# Shaping a nanobody interface against MlaB

The target is the lipid asymmetry maintenance protein MlaB from Enterobacteriaceae: MSASLRWARQGETLNLEGVLEEQTLRPLWDARAEVSRDLRYIALQGLERVDTAGLALLVHLVALASSSGQSVTISGVSPSLQTLARLYNLPSGAFPTDGL

The starting binder is a nanobody (VHH): EVQLLESGGGEVQPGGSLRLSCAASGFIFEFNDMSWYRQAPGKQREWVSTIEIFGDTEYAESVKGRFTISRDNAKNTLYLQMSSLRAEDTAVYYCAKTSSLGGGNYGRPSAVDYWGQGTLVTVKP

This is the structural model for those sequences.
């Protein structure tokens, strides 16, 4: 079993699985232009752990997709990630969850 | 191969100003909270200031109103603007890459992933 980050695009959705942390996120960051193209949904149900660097990456992906005119929604946000995002007092458009 | 290279230290008269810089490499700078610490002769290293990944700042009480932390993510550089310097500010100042703990609770060395080499600031008596 890999202790790494995995992702896949399914249409306009990016699904993330595994660990999104500083030591795992570089391949996704390097692919950011490709993965953000026509992106509308980021699904996090498969994530086991996310750290501060992971949160920063998600915010940047949203911003990148938004700069091309897409509205992005993040789903499957864990309680720990919700808590982390609140600690940074993000503006509402930076981490657009579905409100749950 | 994380590198943190401080510069800008030197001697200054009381009431003077200095600007410290820290050039960072080997990691994604903008994904990390960054901090300054200092260590005076014969004392333990103490937290000075932190700037978070999205720009929020925090300061030790002893430096509030006199020191300003900032970052330039495009240049991978952390700054500390010091003014109204006092003799008790004499110390080696360290740039620090802070571990991913979230929030403004970086007042302990165990929260630091990597230290710079330090730059000496001497405020003459």
């Amino acid at each position: 079993m890999s202790a790494s980050l995995r992702w896949a695009r399914q249409g306009e959705t990016l699904n993330l699985e595994g660990v999104l942390e500083e030591q795992t996120l570089r391949p996704l960051w390097d692919a950011r232009a490709e993965v953000s193209r026509d992106l509308r949904y980021i699904a996090l149900q498969g994530l086991e752990r996310v750290d501060t660097a992971g949160l920063a990456l998600l915010v940047h992906l949203v911003a990148l997709a938004s700069s091309s005119g897409q509205s992005v929604t993040i789903s499957g946000v864990s309680p720990s990630l919700q808590t982390l995002a609140r600690l940074y007092n993000l503006p509402s458009g930076a981490f657009p969850t579905d409100g749950l | 191969e994380v590198q943190l290279l401080e510069s800008g230290g030197g001697e200054v008269q009381p009431g003077g100003s200095l600007r410290l810089s820290c050039a960072a490499s080997g990691f994604i700078f903008e994904f990390n909270d960054m901090s300054w610490y200092r260590q005076a002769p014969g004392k333990q290293r103490e937290w000075v200031s932190t700037i978070e990944i999205f720009g929020d700042t925090e300061y030790a009480e002893s430096v509030k109103g006199r020191f300003t932390i900032s970052r330039d993510n495009a240049k991978n550089t952390l700054y500390l603007q010091m003014s109204s310097l006092r003799a008790e500010d004499t110390a080696v100042y360290y740039c620090a890459k802070t571990s991913s703990l979230g929030g403004g609770n970086y007042g302990r060395p165990s929260a630091v992933d990597y230290w710079g080499q330090g730059t000496l600031v001497t405020v003459k008596p």

The site on MlaB is largely helical. Target residues L25, W29, A53, L55, A56, L57, V59 and L90 offer nonpolar surface, while E22, R26, D51, T52, H60 and Y88 supply polar or charged groups. The starting nanobody engages it mainly through CDR1 and CDR2, with a salt bridge from CDR3. Numbering is sequential along each chain and follows no antibody scheme.

Every complex described here is a computed model, so each binding outcome is a prediction and not a measurement. Each round alters the current lead, initially the starting design, and is judged against it. Changes always refer to binder residues.

## Round 1: I28→T and D33→R

With I28→T and D33→R in CDR1, the nanobody is predicted to bind worse. Binder I28 originally rests against target R26 and W29, and binder D33 hydrogen-bonds to target Y88. The variant docks differently, with the threonine at target Y88 and the arginine just brushing target H60. Losing either original interaction could explain the shift. The starting design remains the current lead.

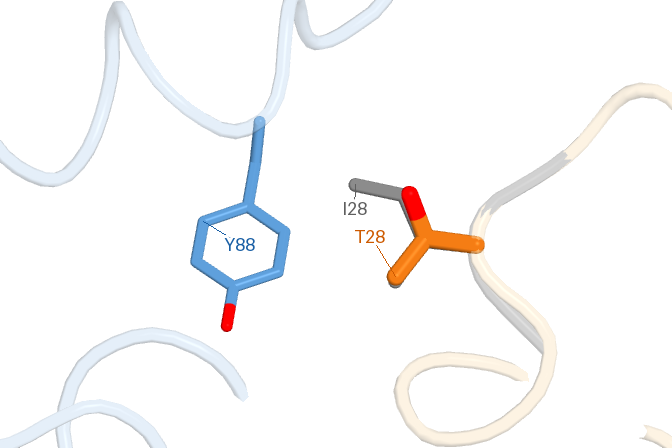
I28→T near target Y88, with the old binder overlaid on the new pose, the old side chain gray, the new one orange and the target blue. Dashes in these pictures mark polar contacts in a single prediction; the text goes by what most predictions agree on, which may be fewer bonds.

## Round 2: F27→N, F31→Y and E52→Y

Combining F27→N, F31→Y and E52→Y gives a far poorer predicted binder, which is set aside. In the current lead, F31 of CDR1 nestles among target L25, W29, A53, A56, L57 and H60, binder E52 of CDR2 meets target Y88, and binder F27 is peripheral. The variant cannot be placed reliably on MlaB. A hydroxyl may suit the mostly nonpolar surroundings of position 31 badly, but the other changes could contribute.

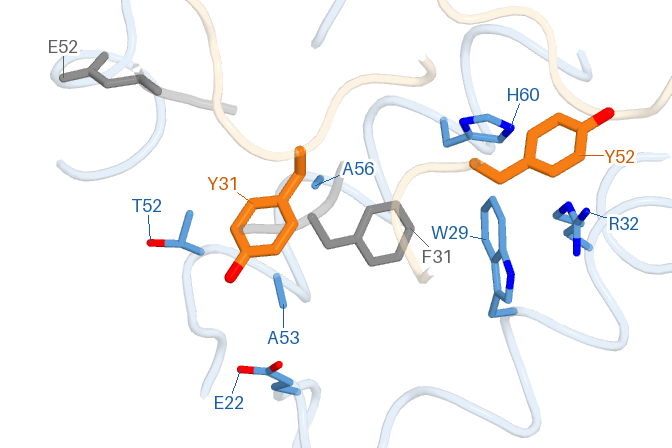
F31→Y and E52→Y, with target residues including W29, A53, A56 and H60.

## Round 3: D33→A and D56→P

The pair D33→A and D56→P is expected to reduce affinity and is not kept. Alanine cannot reproduce the hydrogen bond to target Y88, and the CDR2 proline loses a glancing contact with target Y88 and N89. Binder I53 also parts from target A56 and Y88, and binder F31 from target H60, suggesting that both loops loosen.

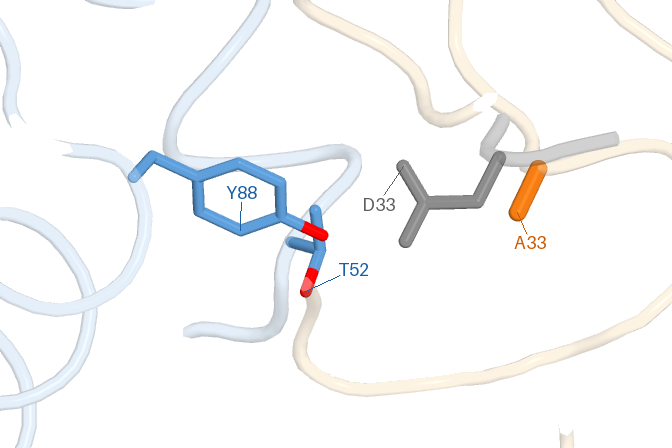
D33→A beside target T52 and Y88.

## Round 4: F54→H and G103→E

The variant carrying F54→H and G103→E underperforms severely in silico and is dropped. Binder F54 in CDR2 normally lies against target A56, V59, Y88 and L90, whereas G103 in CDR3 has no lasting contact. No dependable binding arrangement emerges for the variant. A polar histidine on this hydrophobic patch is the likelier cause, though glutamate could also restrict CDR3.

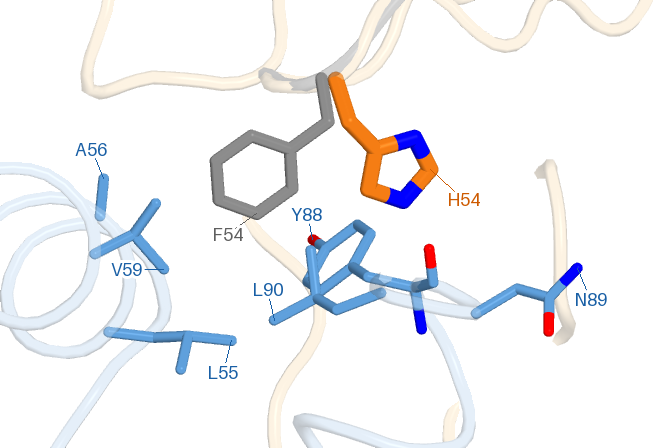
F54→H with target L55, A56, V59, Y88, N89 and L90.

## Round 5: S100→A, L101→R and G103→L

Together, S100→A, L101→R and G103→L in CDR3 are expected to enhance affinity, and all three enter the current lead. This stretch previously made little contact. Now binder A100 sits against target D51, while binder R101 hydrogen-bonds through its backbone to target T52 and leans on target Y88. Binder L103 only skims the surface, but the unchanged binder Y106 reaches target L84 and bonds to the backbone of target S80. The gain probably reflects closer seating of the whole loop.

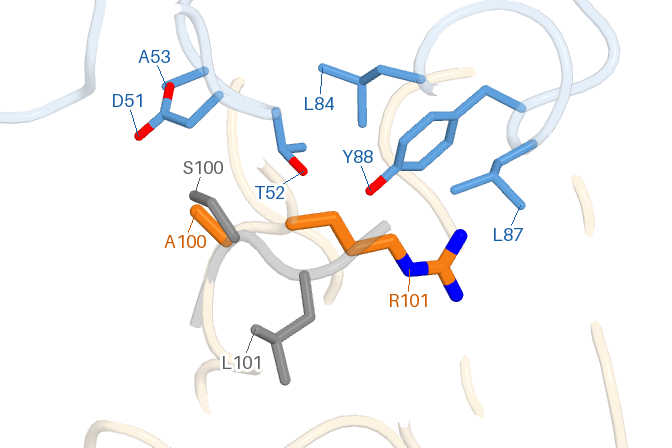
L101→R and S100→A, with target residues including D51, T52 and Y88.

## Round 6: I28→D and F54→Y

With I28→D and F54→Y, the design is predicted to bind much worse, so the current lead stands. The nanobody reorients: position 28 leaves target R26 and W29 for Y88, and position 54 abandons the patch around target V59 for L25, W29, A53 and L57. Although the tyrosine finds hydrogen bonds to the target backbone, both changes add polarity where nonpolar side chains sat, which may undermine the original arrangement.

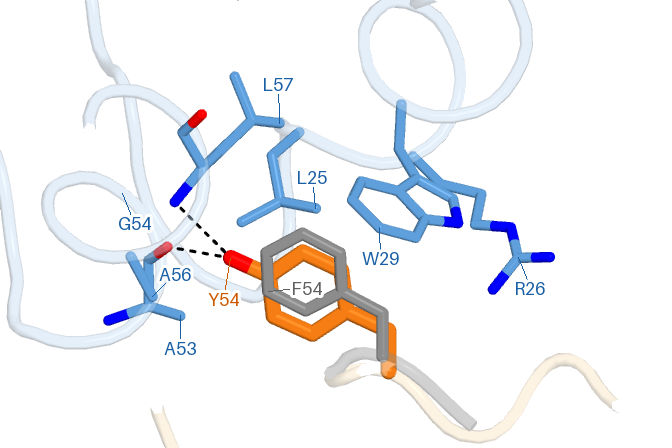
F54→Y near target L25, W29, A53 and L57, with the old binder overlaid on the new pose.

## Round 7: N32→L and N105→D

Introducing N32→L and N105→D yields a better predicted binder, and both changes are carried forward. In CDR1, leucine trades a hydrogen bond to target E22 for close packing against it, while position 105 in CDR3 stays off the target. Binder A100 gains a backbone hydrogen bond to target E22, and binder E30 meets target H60. Some packing at target Y88 and the bond to target S80 are lost. The exchange appears favorable overall, but neither change can be credited alone.

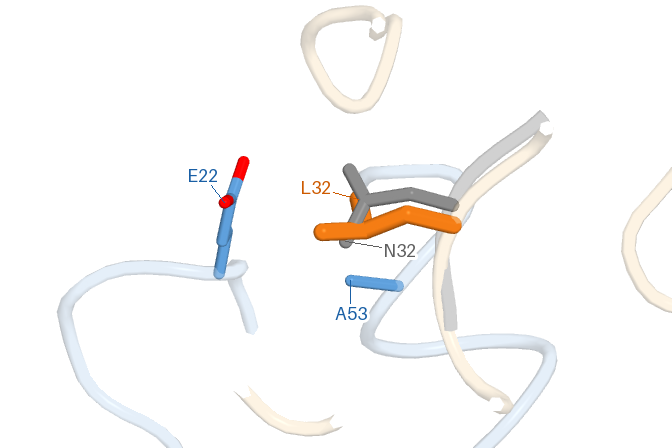
N32→L beside target E22 and A53.

## Round 8: K97→N, R101→Q and Y106→M

The CDR3 changes K97→N, R101→Q and Y106→M are expected to hurt greatly and are discarded. Asparagine removes the salt bridge to target E22, and methionine no longer reaches target L87. In the rearranged complex, position 101 leaves target T52 for S67. Losing the lysine may be especially costly because, in the current lead, it likely offsets repulsion between target E22 and nearby binder D113.

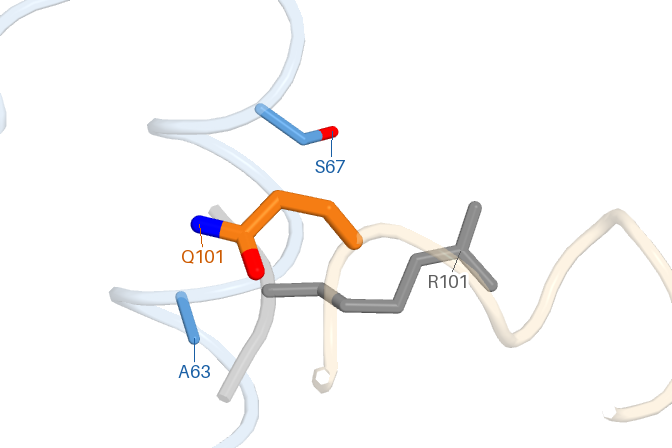
R101→Q near target A63 and S67, with the old binder overlaid on the new pose.

## Round 9: D33→E and R101→G

The design with D33→E and R101→G underperforms in silico and is not retained. Glutamate keeps the charge but loses the hydrogen bond to target Y88, suggesting that side-chain length matters. Glycine preserves the backbone bonding to target T52, which needs no side chain. Its flexibility may still unsettle CDR3, as binder Y106 slips off target L87.

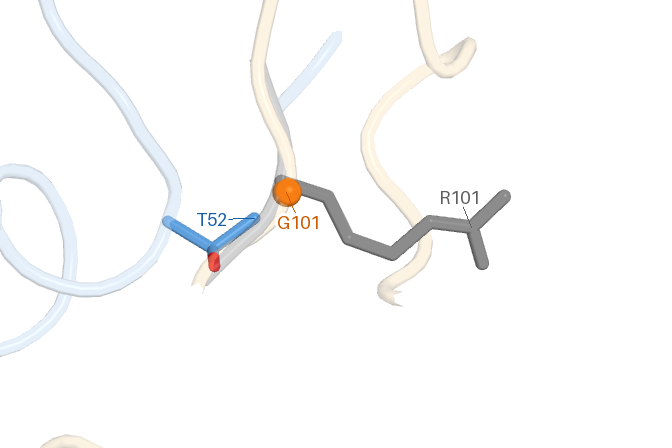
R101→G beside target T52.

## Round 10: T98→I and G107→R

With T98→I and G107→R, the nanobody is predicted to bind better and becomes the current lead. Neither CDR3 position makes sustained contact with MlaB, before or after. Elsewhere, binder A100 gives up target E22 and A53 and forms backbone hydrogen bonds with target T52, while binder D33 regains its packing against target Y88. An indirect effect on loop shape is plausible, but the contacts do not establish the cause.

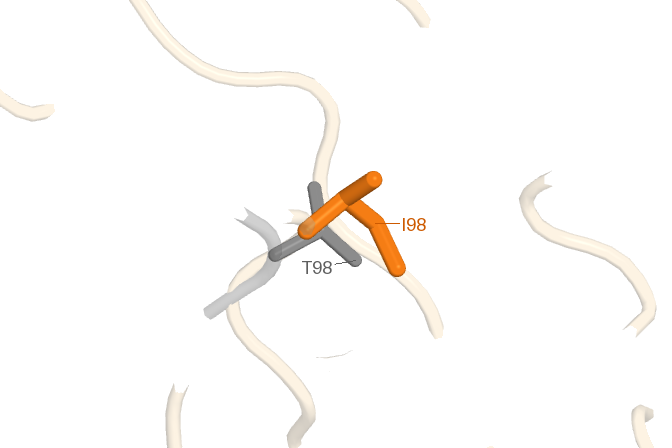
T98→I, with no target residue close enough to be drawn.

## Round 11: I53→L and F54→M

The CDR2 pair I53→L and F54→M leaves predicted binding about the same, and the current lead is unchanged. Leucine keeps target A56 and Y88 but loses T52. Methionine holds target V59 and L90 while giving up L55, A56 and Y88. At least in this pairing, nonpolar character seems to matter more than an aromatic ring.

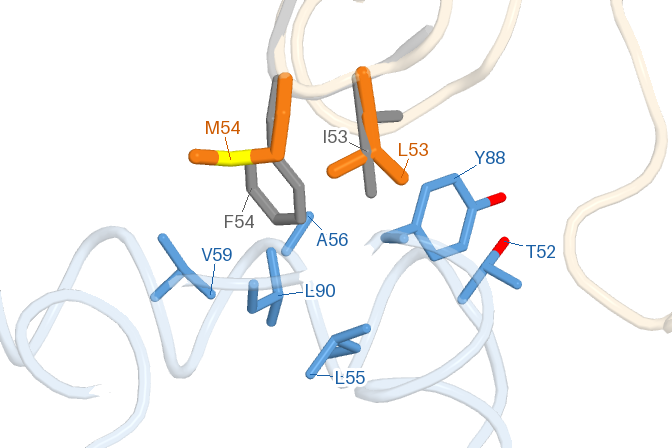
F54→M and I53→L with target T52, L55, A56, V59, Y88 and L90.

## Round 12: L32→W, K97→V and L103→V

The combination of L32→W, K97→V and L103→V is a much poorer predicted binder and goes no further. The salt bridge to target E22 disappears and the nanobody shifts. Position 32 moves from target E22 to H60, and position 103 from the edge of target L87 to W29 and R32. Either the missing positive charge or the bulk of tryptophan could be responsible.

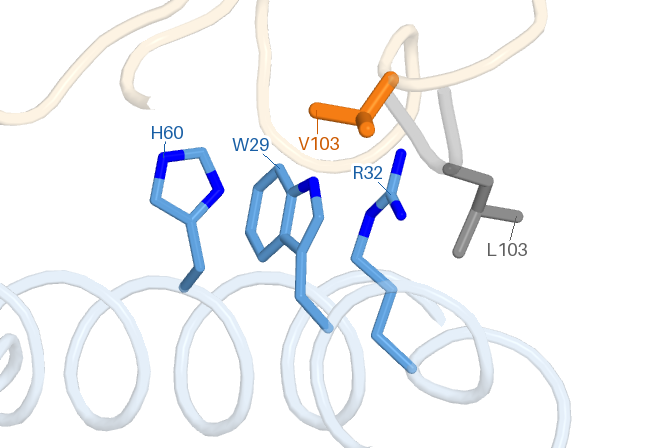
L103→V near target W29, R32 and H60, with the old binder overlaid on the new pose.

## Round 13: F27→Y and F31→Y

Making F27→Y and F31→Y is expected to reduce affinity sharply, and neither is adopted. Each adds only a hydroxyl, yet the binding orientation changes. Binder Y31 contacts target T52, A53 and A56, having lost L25, W29, L57 and H60, while position 27 remains marginal. As in round 2, the cost of burying a polar group at position 31 is a reasonable inference.

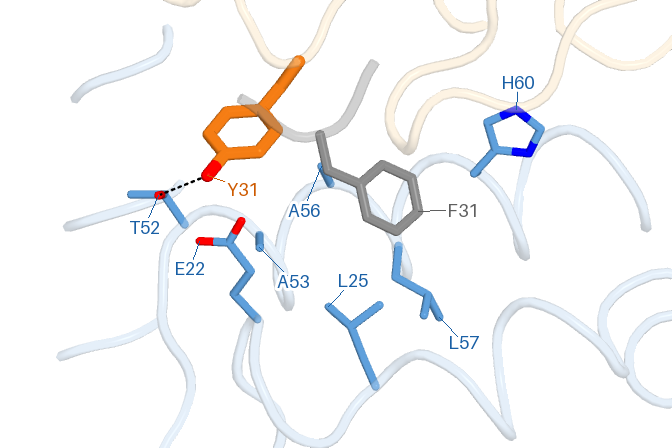
F31→Y with target residues including L25, T52, A53, A56 and L57.

## Round 14: I28→Y and D33→F

With I28→Y and D33→F, the design is predicted to bind far worse and is set aside. The tyrosine keeps target R26 and W29, adding contact with target L25 and a hydrogen bond to R26. Phenylalanine still touches target Y88 but cannot hydrogen-bond to it. Binder E52 and I53 both withdraw from target Y88, and I53 also from target T52. These losses may outweigh the new contacts.

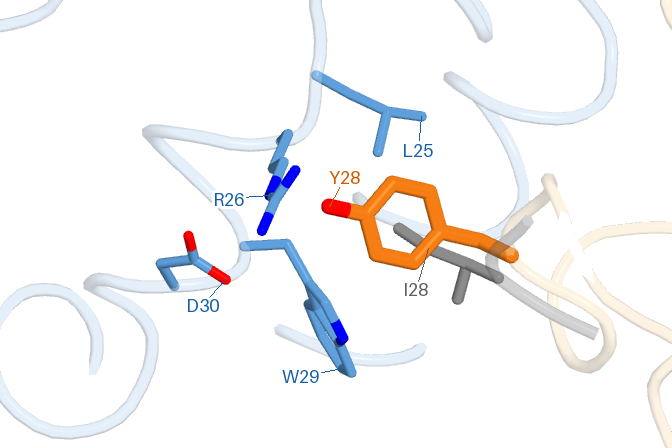
I28→Y with target L25, R26, W29 and D30.

## Round 15: L32→Y, E58→D and R108→Y

The changes L32→Y, E58→D and R108→Y are together expected to hurt, so the current lead is kept. Binder Y32 hydrogen-bonds to target E22, but binder K97 loses its salt bridge there, perhaps a poor trade. Binder I53 also leaves target T52, and binder A100 exchanges target D51 for A53. Positions 58 and 108 have no stable contact in either design.

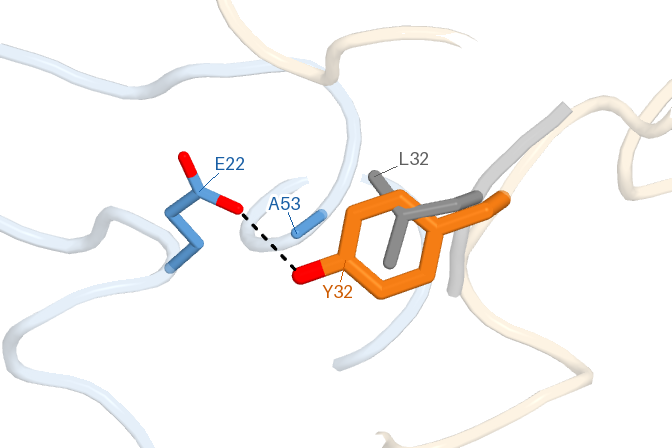
L32→Y beside target E22 and A53.

## Round 16: D33→R and A100→G

The variant with D33→R and A100→G underperforms in silico and is dropped. Arginine merely grazes target T52 and Y88, and binder E52 takes over hydrogen bonding to Y88. Glycine keeps the backbone bonding to target T52 and adds a bond to target E22, but no longer rests on target D51. The new bonds apparently do not repay the loss of the aspartate and the alanine methyl group.

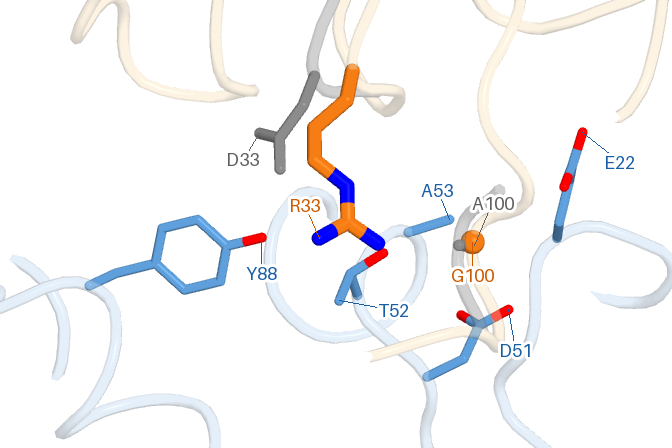
A100→G and D33→R with target E22, D51, T52, A53 and Y88.

## Round 17: F31→W and E52→M

Pairing F31→W with E52→M gives a far poorer predicted binder, which is not kept. Tryptophan retains target L25, W29, A53 and A56 but loses L57 and H60. Methionine touches target Y88 as glutamate did, and binder E30 gains contact with target W29. The larger ring may fit less well, although an effect of removing the charge at binder position 52 cannot be excluded.

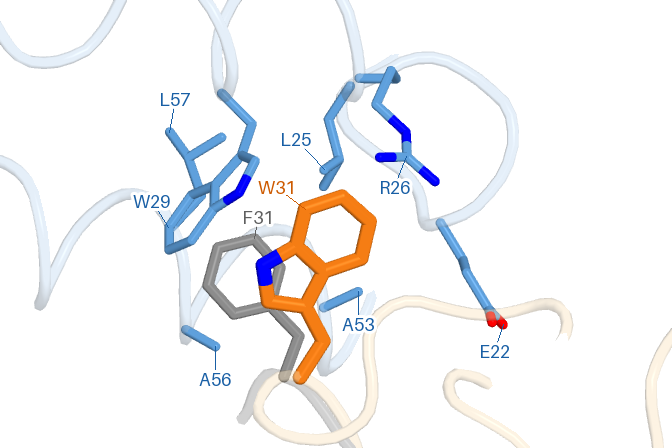
F31→W with target residues including L25, W29, A53, A56 and L57.

## The resulting design

The best design comes from round 10 and is predicted to bind far better than the start, with a confidently modelled interface. It carries N32→L, T98→I, S100→A, L101→R, G103→L, N105→D and G107→R.

Its sequence is: EVQLLESGGGEVQPGGSLRLSCAASGFIFEFLDMSWYRQAPGKQREWVSTIEIFGDTEYAESVKGRFTISRDNAKNTLYLQMSSLRAEDTAVYYCAKISARGLGDYRRPSAVDYWGQGTLVTVKP

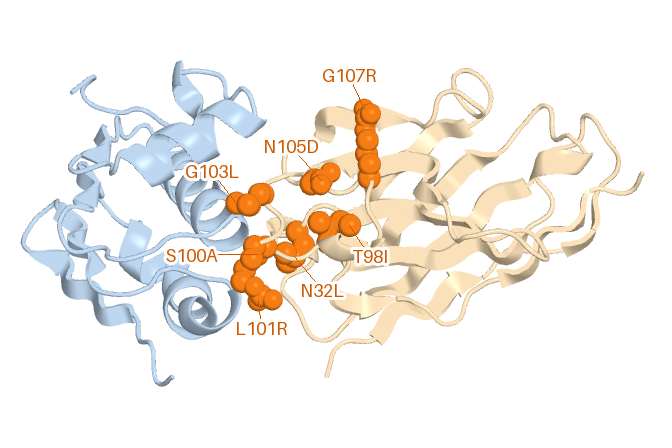
The final complex, with MlaB pale blue, the nanobody pale orange and side chains that differ from the start as orange spheres.

## What MlaB wants from a binder

Because every round combines changes, preferences at single positions are inferences. The predictions favor two hydrophobic anchors. One is phenylalanine at binder position 31, among target L25, W29, A53, A56 and L57, supported by binder I28. The other is a nonpolar pair at binder positions 53 and 54 against target A56, V59, Y88 and L90, where leucine and methionine serve about as well as isoleucine and phenylalanine.

Around these, the predictions favor a short acidic D33 on the binder to bond with target Y88, a positive K97 and a nonpolar L32 to meet target E22, and a small A100 whose backbone pairs with target T52. The predicted gains come from rounds that keep the anchors and alter CDR3, often at positions without direct contact.

The changes to avoid are a hydroxyl or larger ring at binder position 31, added polarity at 28 or 54, large aromatics at 32, and replacement of D33 or K97. A new hydrogen bond is no assurance of better predicted binding when established contacts are lost along with it.